User: The target is a DUF1854 domain-containing protein from Verrucomicrobiota, and the binder is a 69-residue minibinder.

Target sequence: MDQTISLYRDAWGQLMMEQEGKHSHVFLKPCFPWSEPERHLSLRDKEGVELAVVENLNDLDEESREAANAELKQARFCFEITGIESVERDFELRVWKVRTSEGPRRFLTHLDTWPLKLPGGVLILRDLAGDLYRVSDPDKLDKKSGKLFWAFRD

Starting design: SRARRRRIAELRARLQDLDDRLYVLRRLYNEAVRRHGAGSPEAQALQRQIDEVSAEFRRVLAEYEAAAR

Predicted complex (target, then binder):
Amino acid sequence: MDQTISLYRDAWGQLMMEQEGKHSHVFLKPCFPWSEPERHLSLRDKEGVELAVVENLNDLDEESREAANAELKQARFCFEITGIESVERDFELRVWKVRTSEGPRRFLTHLDTWPLKLPGGVLILRDLAGDLYRVSDPDKLDKKSGKLFWAFRD
Amino acid sequence: SRARRRRIAELRARLQDLDDRLYVLRRLYNEAVRRHGAGSPEAQALQRQIDEVSAEFRRVLAEYEAAAR
Repeated sequence: MDQTISLYRDAWGQLMMEQEGKHSHVFLKPCFPWSEPERHLSLRDKEGVELAVVENLNDLDEESREAANAELKQARFCFEITGIESVERDFELRVWKVRTSEGPRRFLTHLDTWPLKLPGGVLILRDLAGDLYRVSDPDKLDKKSGKLFWAFRD
Repeated sequence: SRARRRRIAELRARLQDLDDRLYVLRRLYNEAVRRHGAGSPEAQALQRQIDEVSAEFRRVLAEYEAAAR
């Protein structure tokens, strides 16, 4: 990637990227938010097309770092699923309605998203927003939840 | 090239899955330490898993960074 990238906020607060005289509205997403939160920062347009990658936050000038940091302060969460109310298809997405230790939640995944399996039978889903949903012990789900989740095990 | 971009995308997807695994494993480790202590078999098993996934993350990250150069 070309290293002559400038980031700024426009008058409306949108994150803008300037590169070789071209100005684009961009959305910033760390590729590995847990392990490498300040490296490999993806800059994408509104259609999700990656326009550039900032290899390290420290490669940017001060103004660009300040613009990027505001975007990077968003919290990401991991929720413990304690029950499943429904799992339904809605066009090209899967809609999950679940009970969590922090209350009921609704989240979306792509149809081809499948749980990641950890040793000990723990399962993880990542939703479209990048939040994680954990089933620590699928065998302890109630009967309805177990039936709904059965197709996603193994 | 197109092949280079495809390889970069594949490595990135694998790294993202490893990153998710590490995050959850670290939370499970902290829970095990609170419940059973740091020296417990539960905490030690999770620490070994973290070490294994972390080593894989670093190995794949090196490939990703080399491909992106």

How does the starting design sit?

Expert: Every structure and outcome here is computed rather than measured, with binding predicted from how a model judges the interface.

The binder's first helix makes most of the contacts. Its Arg12, Leu15, Gln16 and Asp19 meet the target loop running from Cys31 to Glu36. Further along, Asp17 and Asp20 pair with the target's Arg126, Val24 rests on the target's Leu118 and Ile124, and Glu31 pairs with the target's Arg134. The second helix covers the target's Phe32 with Phe57 and Tyr64, and reaches its Arg39 and His40 with Glu65.

User: With that as the current lead, what does Q16I/D20Y do?

Expert: Predicted binding is greatly reduced, and no reliable pose emerges. In the first helix, Gln16 hydrogen-bonds to the backbone of the target's Cys31, while Asp20 bonds to its Trp34 and forms a salt bridge with its Arg126. Isoleucine cannot make that hydrogen bond and tyrosine lacks the charge, so either could be responsible.

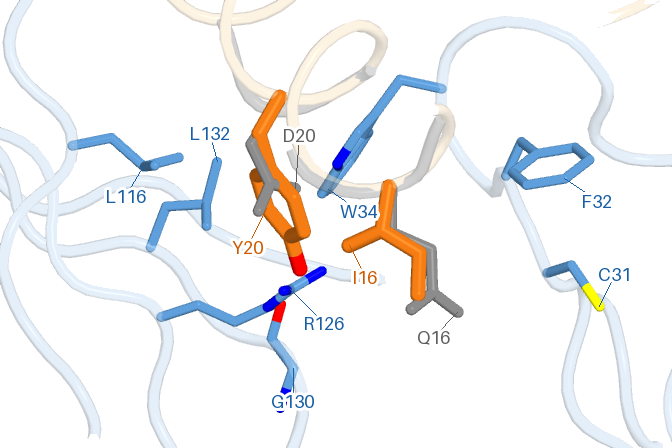
Q16I/D20Y overlaid on the earlier pose near Cys31, Trp34 and Arg126, with old side chains gray, new ones orange and target residues blue. The close-ups each come from a single predicted structure, whose polar contacts are dashed; the text goes by what most predictions agree on, which may be fewer bonds.

User: What about D19Y/R21L?

Expert: The pair is predicted to be strongly deleterious, leaving the placement uncertain. Asp19 hydrogen-bonds to the backbone of the target's Trp34 and Ser35, and to the serine's side chain. A tyrosine ring probably cannot fit that arrangement, though changing Arg21, which lies against the target's Leu118, may also contribute.

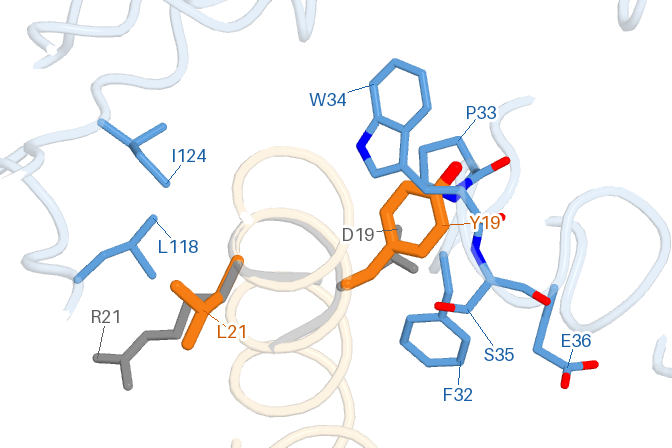
D19Y/R21L overlaid on the earlier pose near the target's Trp34, Ser35 and Leu118.

User: And Q16M/V24L?

Expert: Predicted binding is sharply reduced, with no dependable pose. Methionine gives up Gln16's bond to the target backbone, and leucine may be too long for Val24's place against the target's Leu118 and Ile124. The two effects cannot be separated.

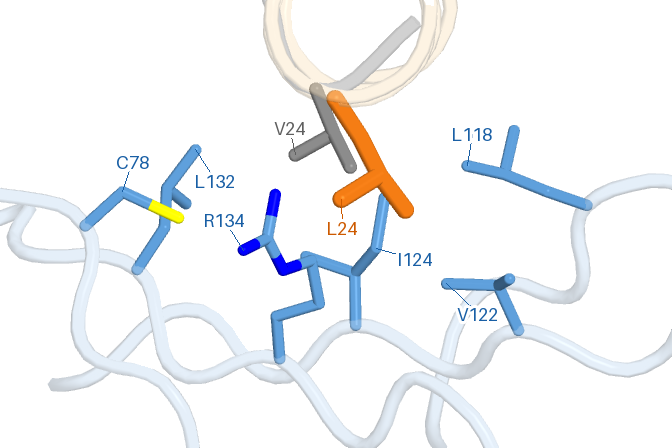
V24L overlaid on the earlier pose near the target's Leu118 and Ile124.

User: How does R35E/A68M fare?

Expert: Predicted binding is improved, and this design becomes the current lead. Binder position 35, in the first helix, has no stable target contact before or after. Near the end of the second helix, Met68 only grazes the target's Glu55, where alanine made no lasting contact. These contacts do little to explain the gain, and neither edit can be credited alone.

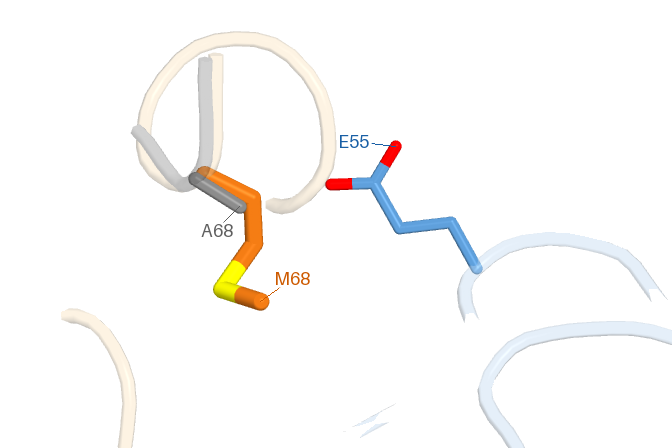
A68M beside the target's Glu55.

User: What happens with R12N?

Expert: This edit is predicted to be highly deleterious, and the model finds no convincing pose. Arg12 lies along the target's Cys31 and Phe32 and forms a salt bridge with its Glu50. Short, neutral asparagine probably supplies neither the reach nor the charge, a loss that seems to outweigh any relief from repulsion by the target's nearby Arg44.

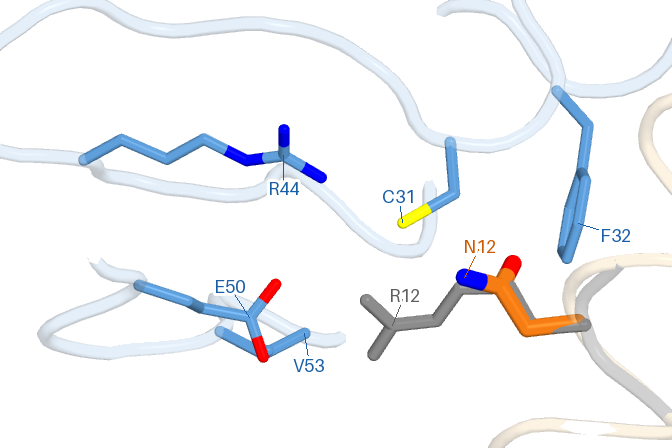
R12N overlaid on the earlier pose near the target's Phe32, Arg44 and Glu50.

User: And D19S/L61Y?

Expert: Predicted binding is much reduced, without a trustworthy pose. Serine is small and polar, but one hydroxyl is unlikely to replace the several bonds Asp19 makes to the target loop. In the second helix, tyrosine also adds bulk where Leu61 meets the target's Glu36, so the cause remains ambiguous.

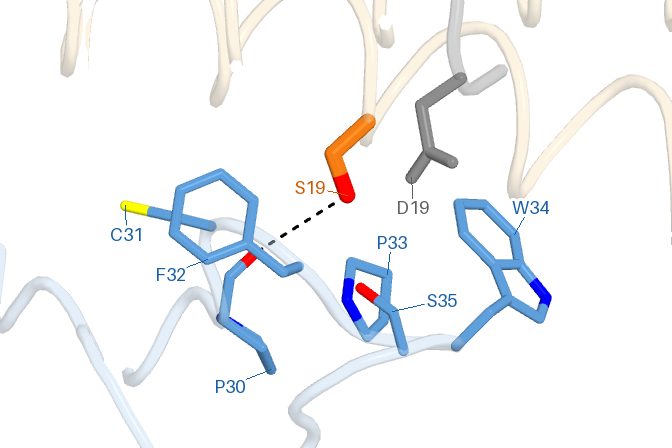
D19S beside the target's Phe32, Trp34 and Ser35.

User: What does S54A do?

Expert: It is predicted to be neutral, and the current lead keeps serine. Neither side chain at this second-helix position makes steady contact with the target, which fits the lack of effect.

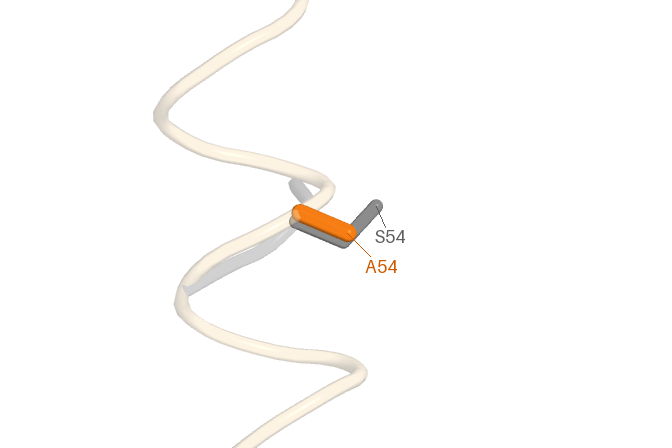
S54A, with no target residue close enough to be drawn.

User: What about D19W?

Expert: Predicted binding is severely reduced, with no settled pose. This design isolates position 19. Aspartate's compact carboxylate can accept several hydrogen bonds around the target's Trp34 and Ser35, whereas tryptophan cannot and would probably crowd the loop.

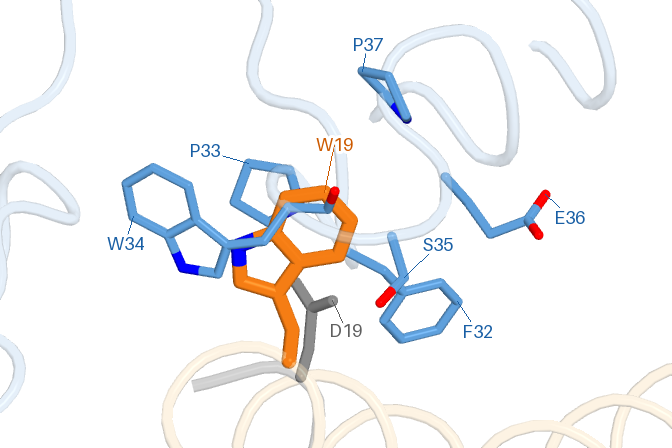
D19W overlaid on the earlier pose near the target's Phe32, Trp34 and Ser35.

User: How does R27Q fare?

Expert: The edit is predicted to be beneficial and joins the current lead. In the first helix, Arg27 touches the target's Cys78 but puts a positive charge near its Arg134. Neutral Gln27 just brushes that arginine, and the binder's Val24 now contacts it too. Removing the repulsion is the likely benefit.

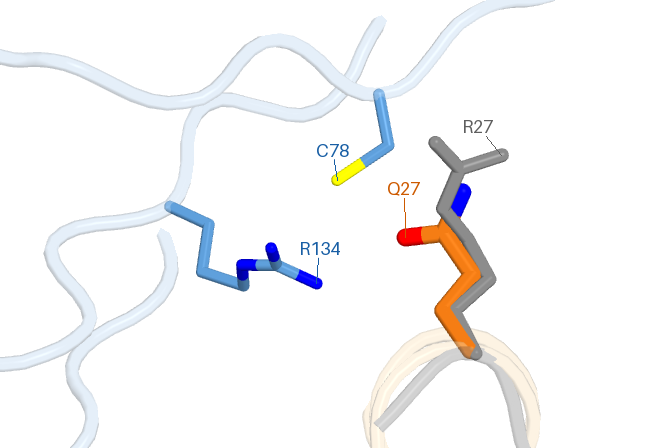
R27Q beside the target's Cys78 and Arg134.

User: And Y23H?

Expert: Predicted binding is improved, so histidine is carried forward. One helical turn from Gln27, Tyr23 rests on the target's Trp34 and Cys78, whereas His23 rests on Trp34 and Leu132. The binder's Gln27 gains a hydrogen bond to the target's Arg134, while Val24 loses contact with it. The smaller ring may let these neighbours settle into a better arrangement.

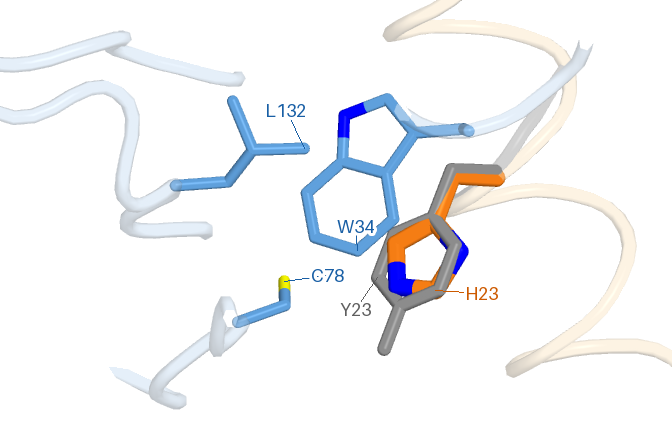
Y23H beside the target's Trp34, Cys78 and Leu132.

User: What happens with D19M?

Expert: It is predicted to be strongly deleterious, and the pose cannot be trusted. Methionine is slimmer and more flexible than tryptophan, yet it also lacks a carboxylate. That points to the lost hydrogen bonds with the target's Trp34 and Ser35, beyond any problem of bulk.

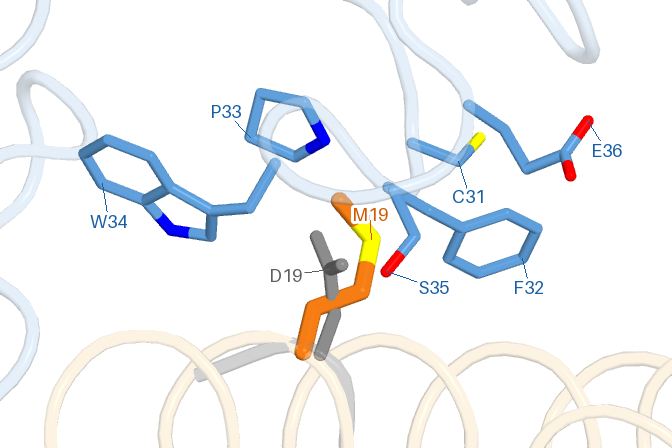
D19M overlaid on the earlier pose near the target's Phe32, Trp34 and Ser35.

User: And D19L/D20M?

Expert: Predicted binding is heavily reduced, with no clear placement. Leucine resembles Asp19 in shape, but its side chain cannot hydrogen-bond to the target loop. Methionine removes Asp20's links to the target's Trp34 and Arg126. Two neighbouring polar anchors go at once, and their shares are unknown.

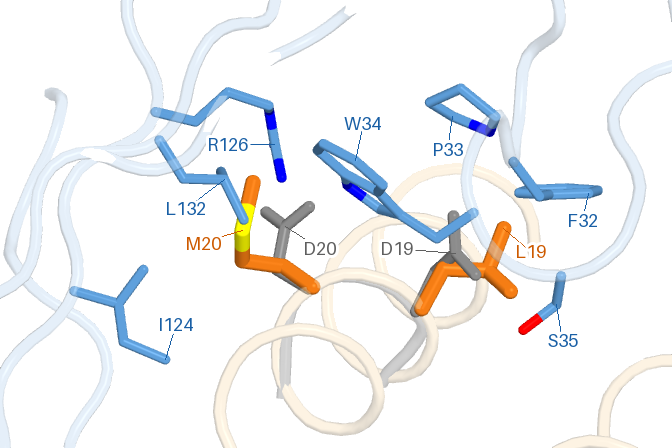
D19L/D20M overlaid on the earlier pose near the target's Trp34, Ser35 and Arg126.

User: What does E65D do?

Expert: Predicted binding is greatly reduced. Late in the second helix, Glu65 forms a salt bridge with the target's Arg39 and both touches and hydrogen-bonds to its His40. Asp65 loses these contacts and sits near the target's negatively charged Glu55, while the binder's Leu61 loses contact with the target's Glu36. The charge is the same, so glutamate's extra reach appears to matter.

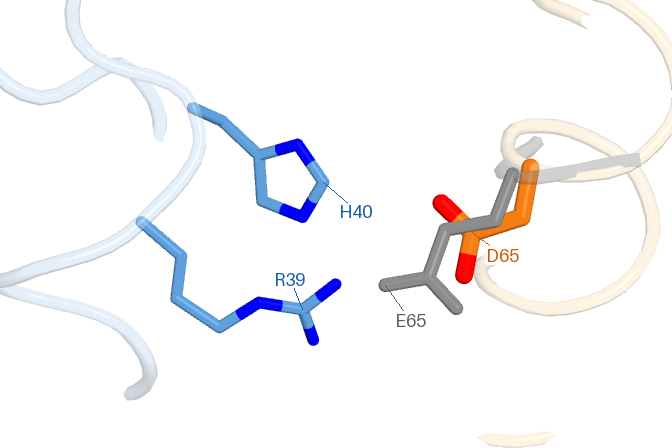
E65D beside the target's Arg39 and His40.

User: How about V24I/E31R?

Expert: Together they are predicted to be deleterious. Ile24 adds contacts with the target's Cys78 and Leu132, and the binder's Arg21 gains a bond to the backbone of the target's Lys117, though His23 loses contact with Leu132. At binder position 31, a salt bridge with the target's Arg134 becomes a meeting of like charges. That is a plausible cost, but isoleucine may share the blame.

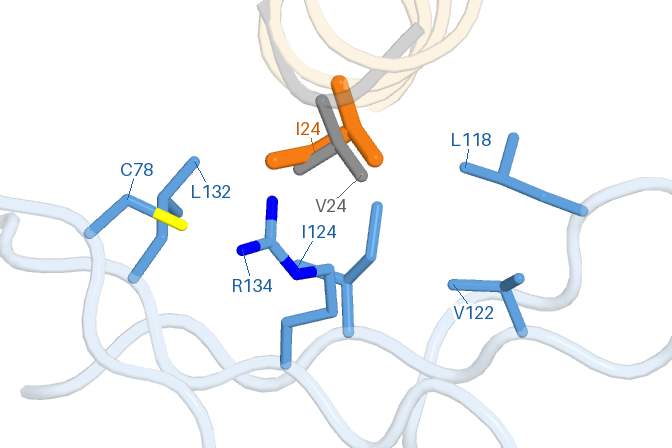
V24I beside the target's Cys78, Leu118, Ile124 and Leu132.

User: And H23Y/Q49L?

Expert: Predicted binding is reduced. The restored Tyr23 touches the target's Cys78 as well as Trp34 and Leu132, but the binder's Gln27 loses its hydrogen bond to the target's Arg134. In the second helix, Leu49 meets the target's Pro119 just as glutamine does. The earlier Y23H result makes tyrosine the likelier cause.

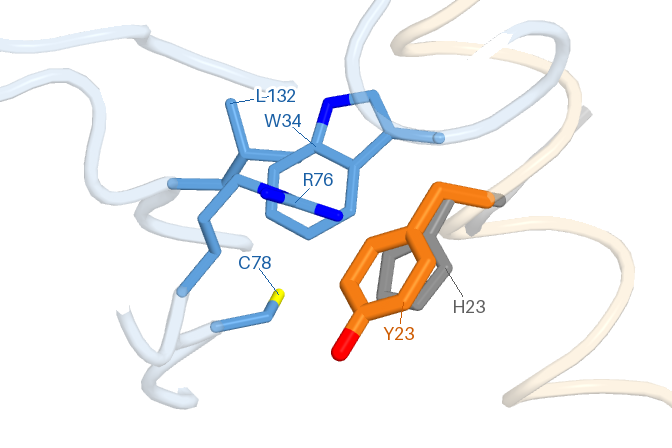
H23Y beside the target's Trp34, Cys78 and Leu132.

User: What about Q16E/V24K?

Expert: Predicted binding is sharply reduced, and the binder shifts. Glu16 still touches the target's Phe32 but lacks the amide donor for bonding to the Cys31 backbone. Charged Lys24 leaves valine's hydrophobic patch and finds no steady partner. The binder's Leu61 picks up the target's His40, but Asp17 loses the target's Leu116 and Arg126, and Asp20 loses its bond to Trp34. Either edit could drive the movement.

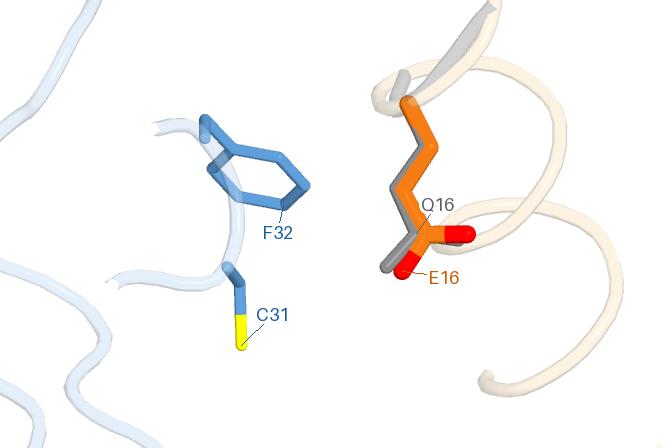
Q16E near the target's Cys31 and Phe32, with the earlier binder overlaid on the new pose.

User: How does E31Y fare?

Expert: It is predicted to be highly deleterious, and the pose moves. Tyr31 lies against the target's Leu93 in place of glutamate's salt bridge with Arg134. Further back along the helix, Asp17 loses the target's Leu116 and Arg126, and Asp20 loses its bond to Trp34. The salt bridge may therefore help hold the whole helix in position.

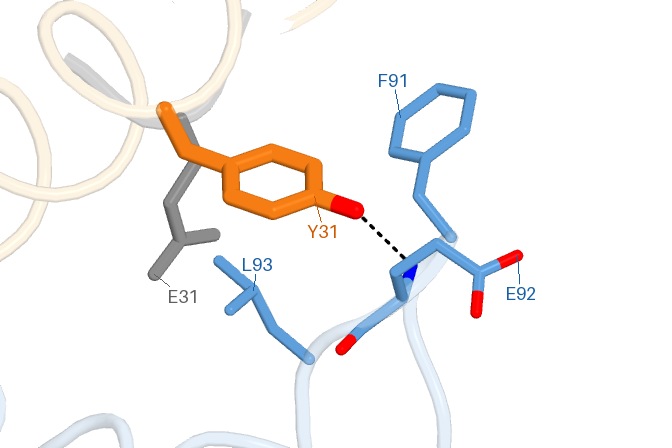
E31Y near the target's Phe91, Glu92 and Leu93, with the earlier binder overlaid on the new pose.

User: And Y64L/E65D?

Expert: Predicted binding is much reduced. Leu64 keeps tyrosine's contacts with the target's Phe32 and His40. Asp65 manages the salt bridge with the target's Arg39 here, but again misses His40. Elsewhere, the binder's Val24 gains the target's Arg134 and His23 loses its Leu132. E65D is costly alone, so leucine's effect is unclear.

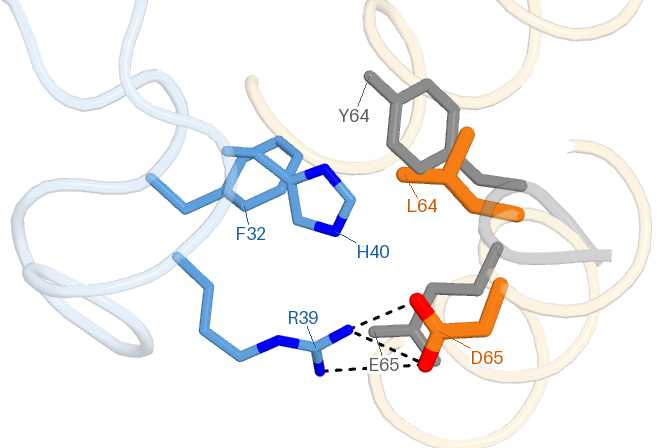
Y64L/E65D beside the target's Phe32, Arg39 and His40.

User: What does V24I do by itself?

Expert: The edit is predicted to be deleterious. Ile24 keeps the target's Leu118 and Ile124 and adds its Cys78, Leu132 and Arg134, but the binder's Gln27 loses its hydrogen bond to Arg134. The extra methyl group may crowd this patch, so that more contact makes a poorer fit.

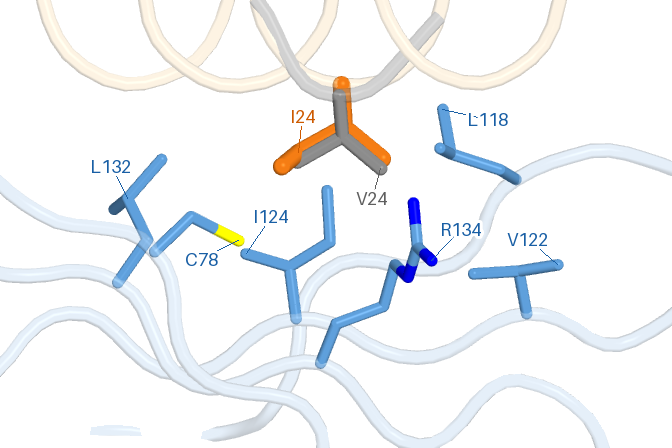
V24I beside the target's Leu118, Ile124, Leu132 and Arg134.

User: Which design is best overall, and what does this target want?

Expert: The best carries Y23H/R27Q/R35E/A68M. Its predicted binding is greatly improved over the start, and its interface is modelled with confidence.

Final design: SRARRRRIAELRARLQDLDDRLHVLRQLYNEAVREHGAGSPEAQALQRQIDEVSAEFRRVLAEYEAAMR

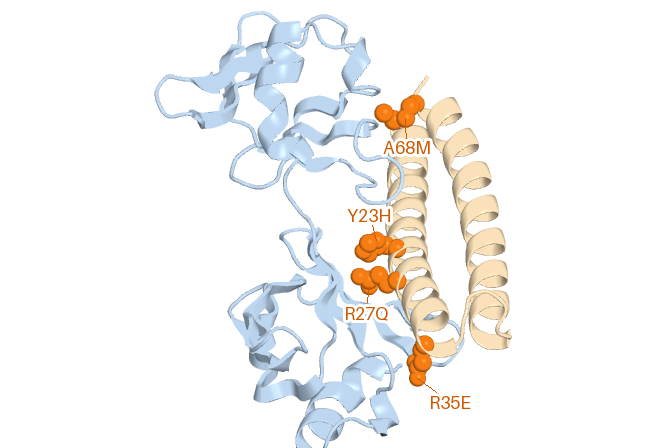
The final complex, with the target pale blue, the binder pale orange and side chains that differ from the start as orange spheres.

The predictions favor keeping the binder's polar anchors: Asp19 for the target loop at Trp34 and Ser35, a long, positive Arg12 for the target's Glu50, and a full-length Glu65 for its Arg39 and His40. They also favor Gln16 for the target's Cys31 backbone and Asp20 for its Trp34 and Arg126, although those two change only in paired edits.

Around the target's Arg134, they favor acidic Glu31 and neutral, polar Gln27, with compact His23 and Val24 on the neighbouring hydrophobic surface. Glu35 and Met68 are favored as a pair, for unclear reasons.

The predictions argue against placing positive charge near the target's Arg134, shortening the side chains at binder positions 12 and 65, enlarging those at 23 and 24, or trading the polar anchors for hydrophobic bulk.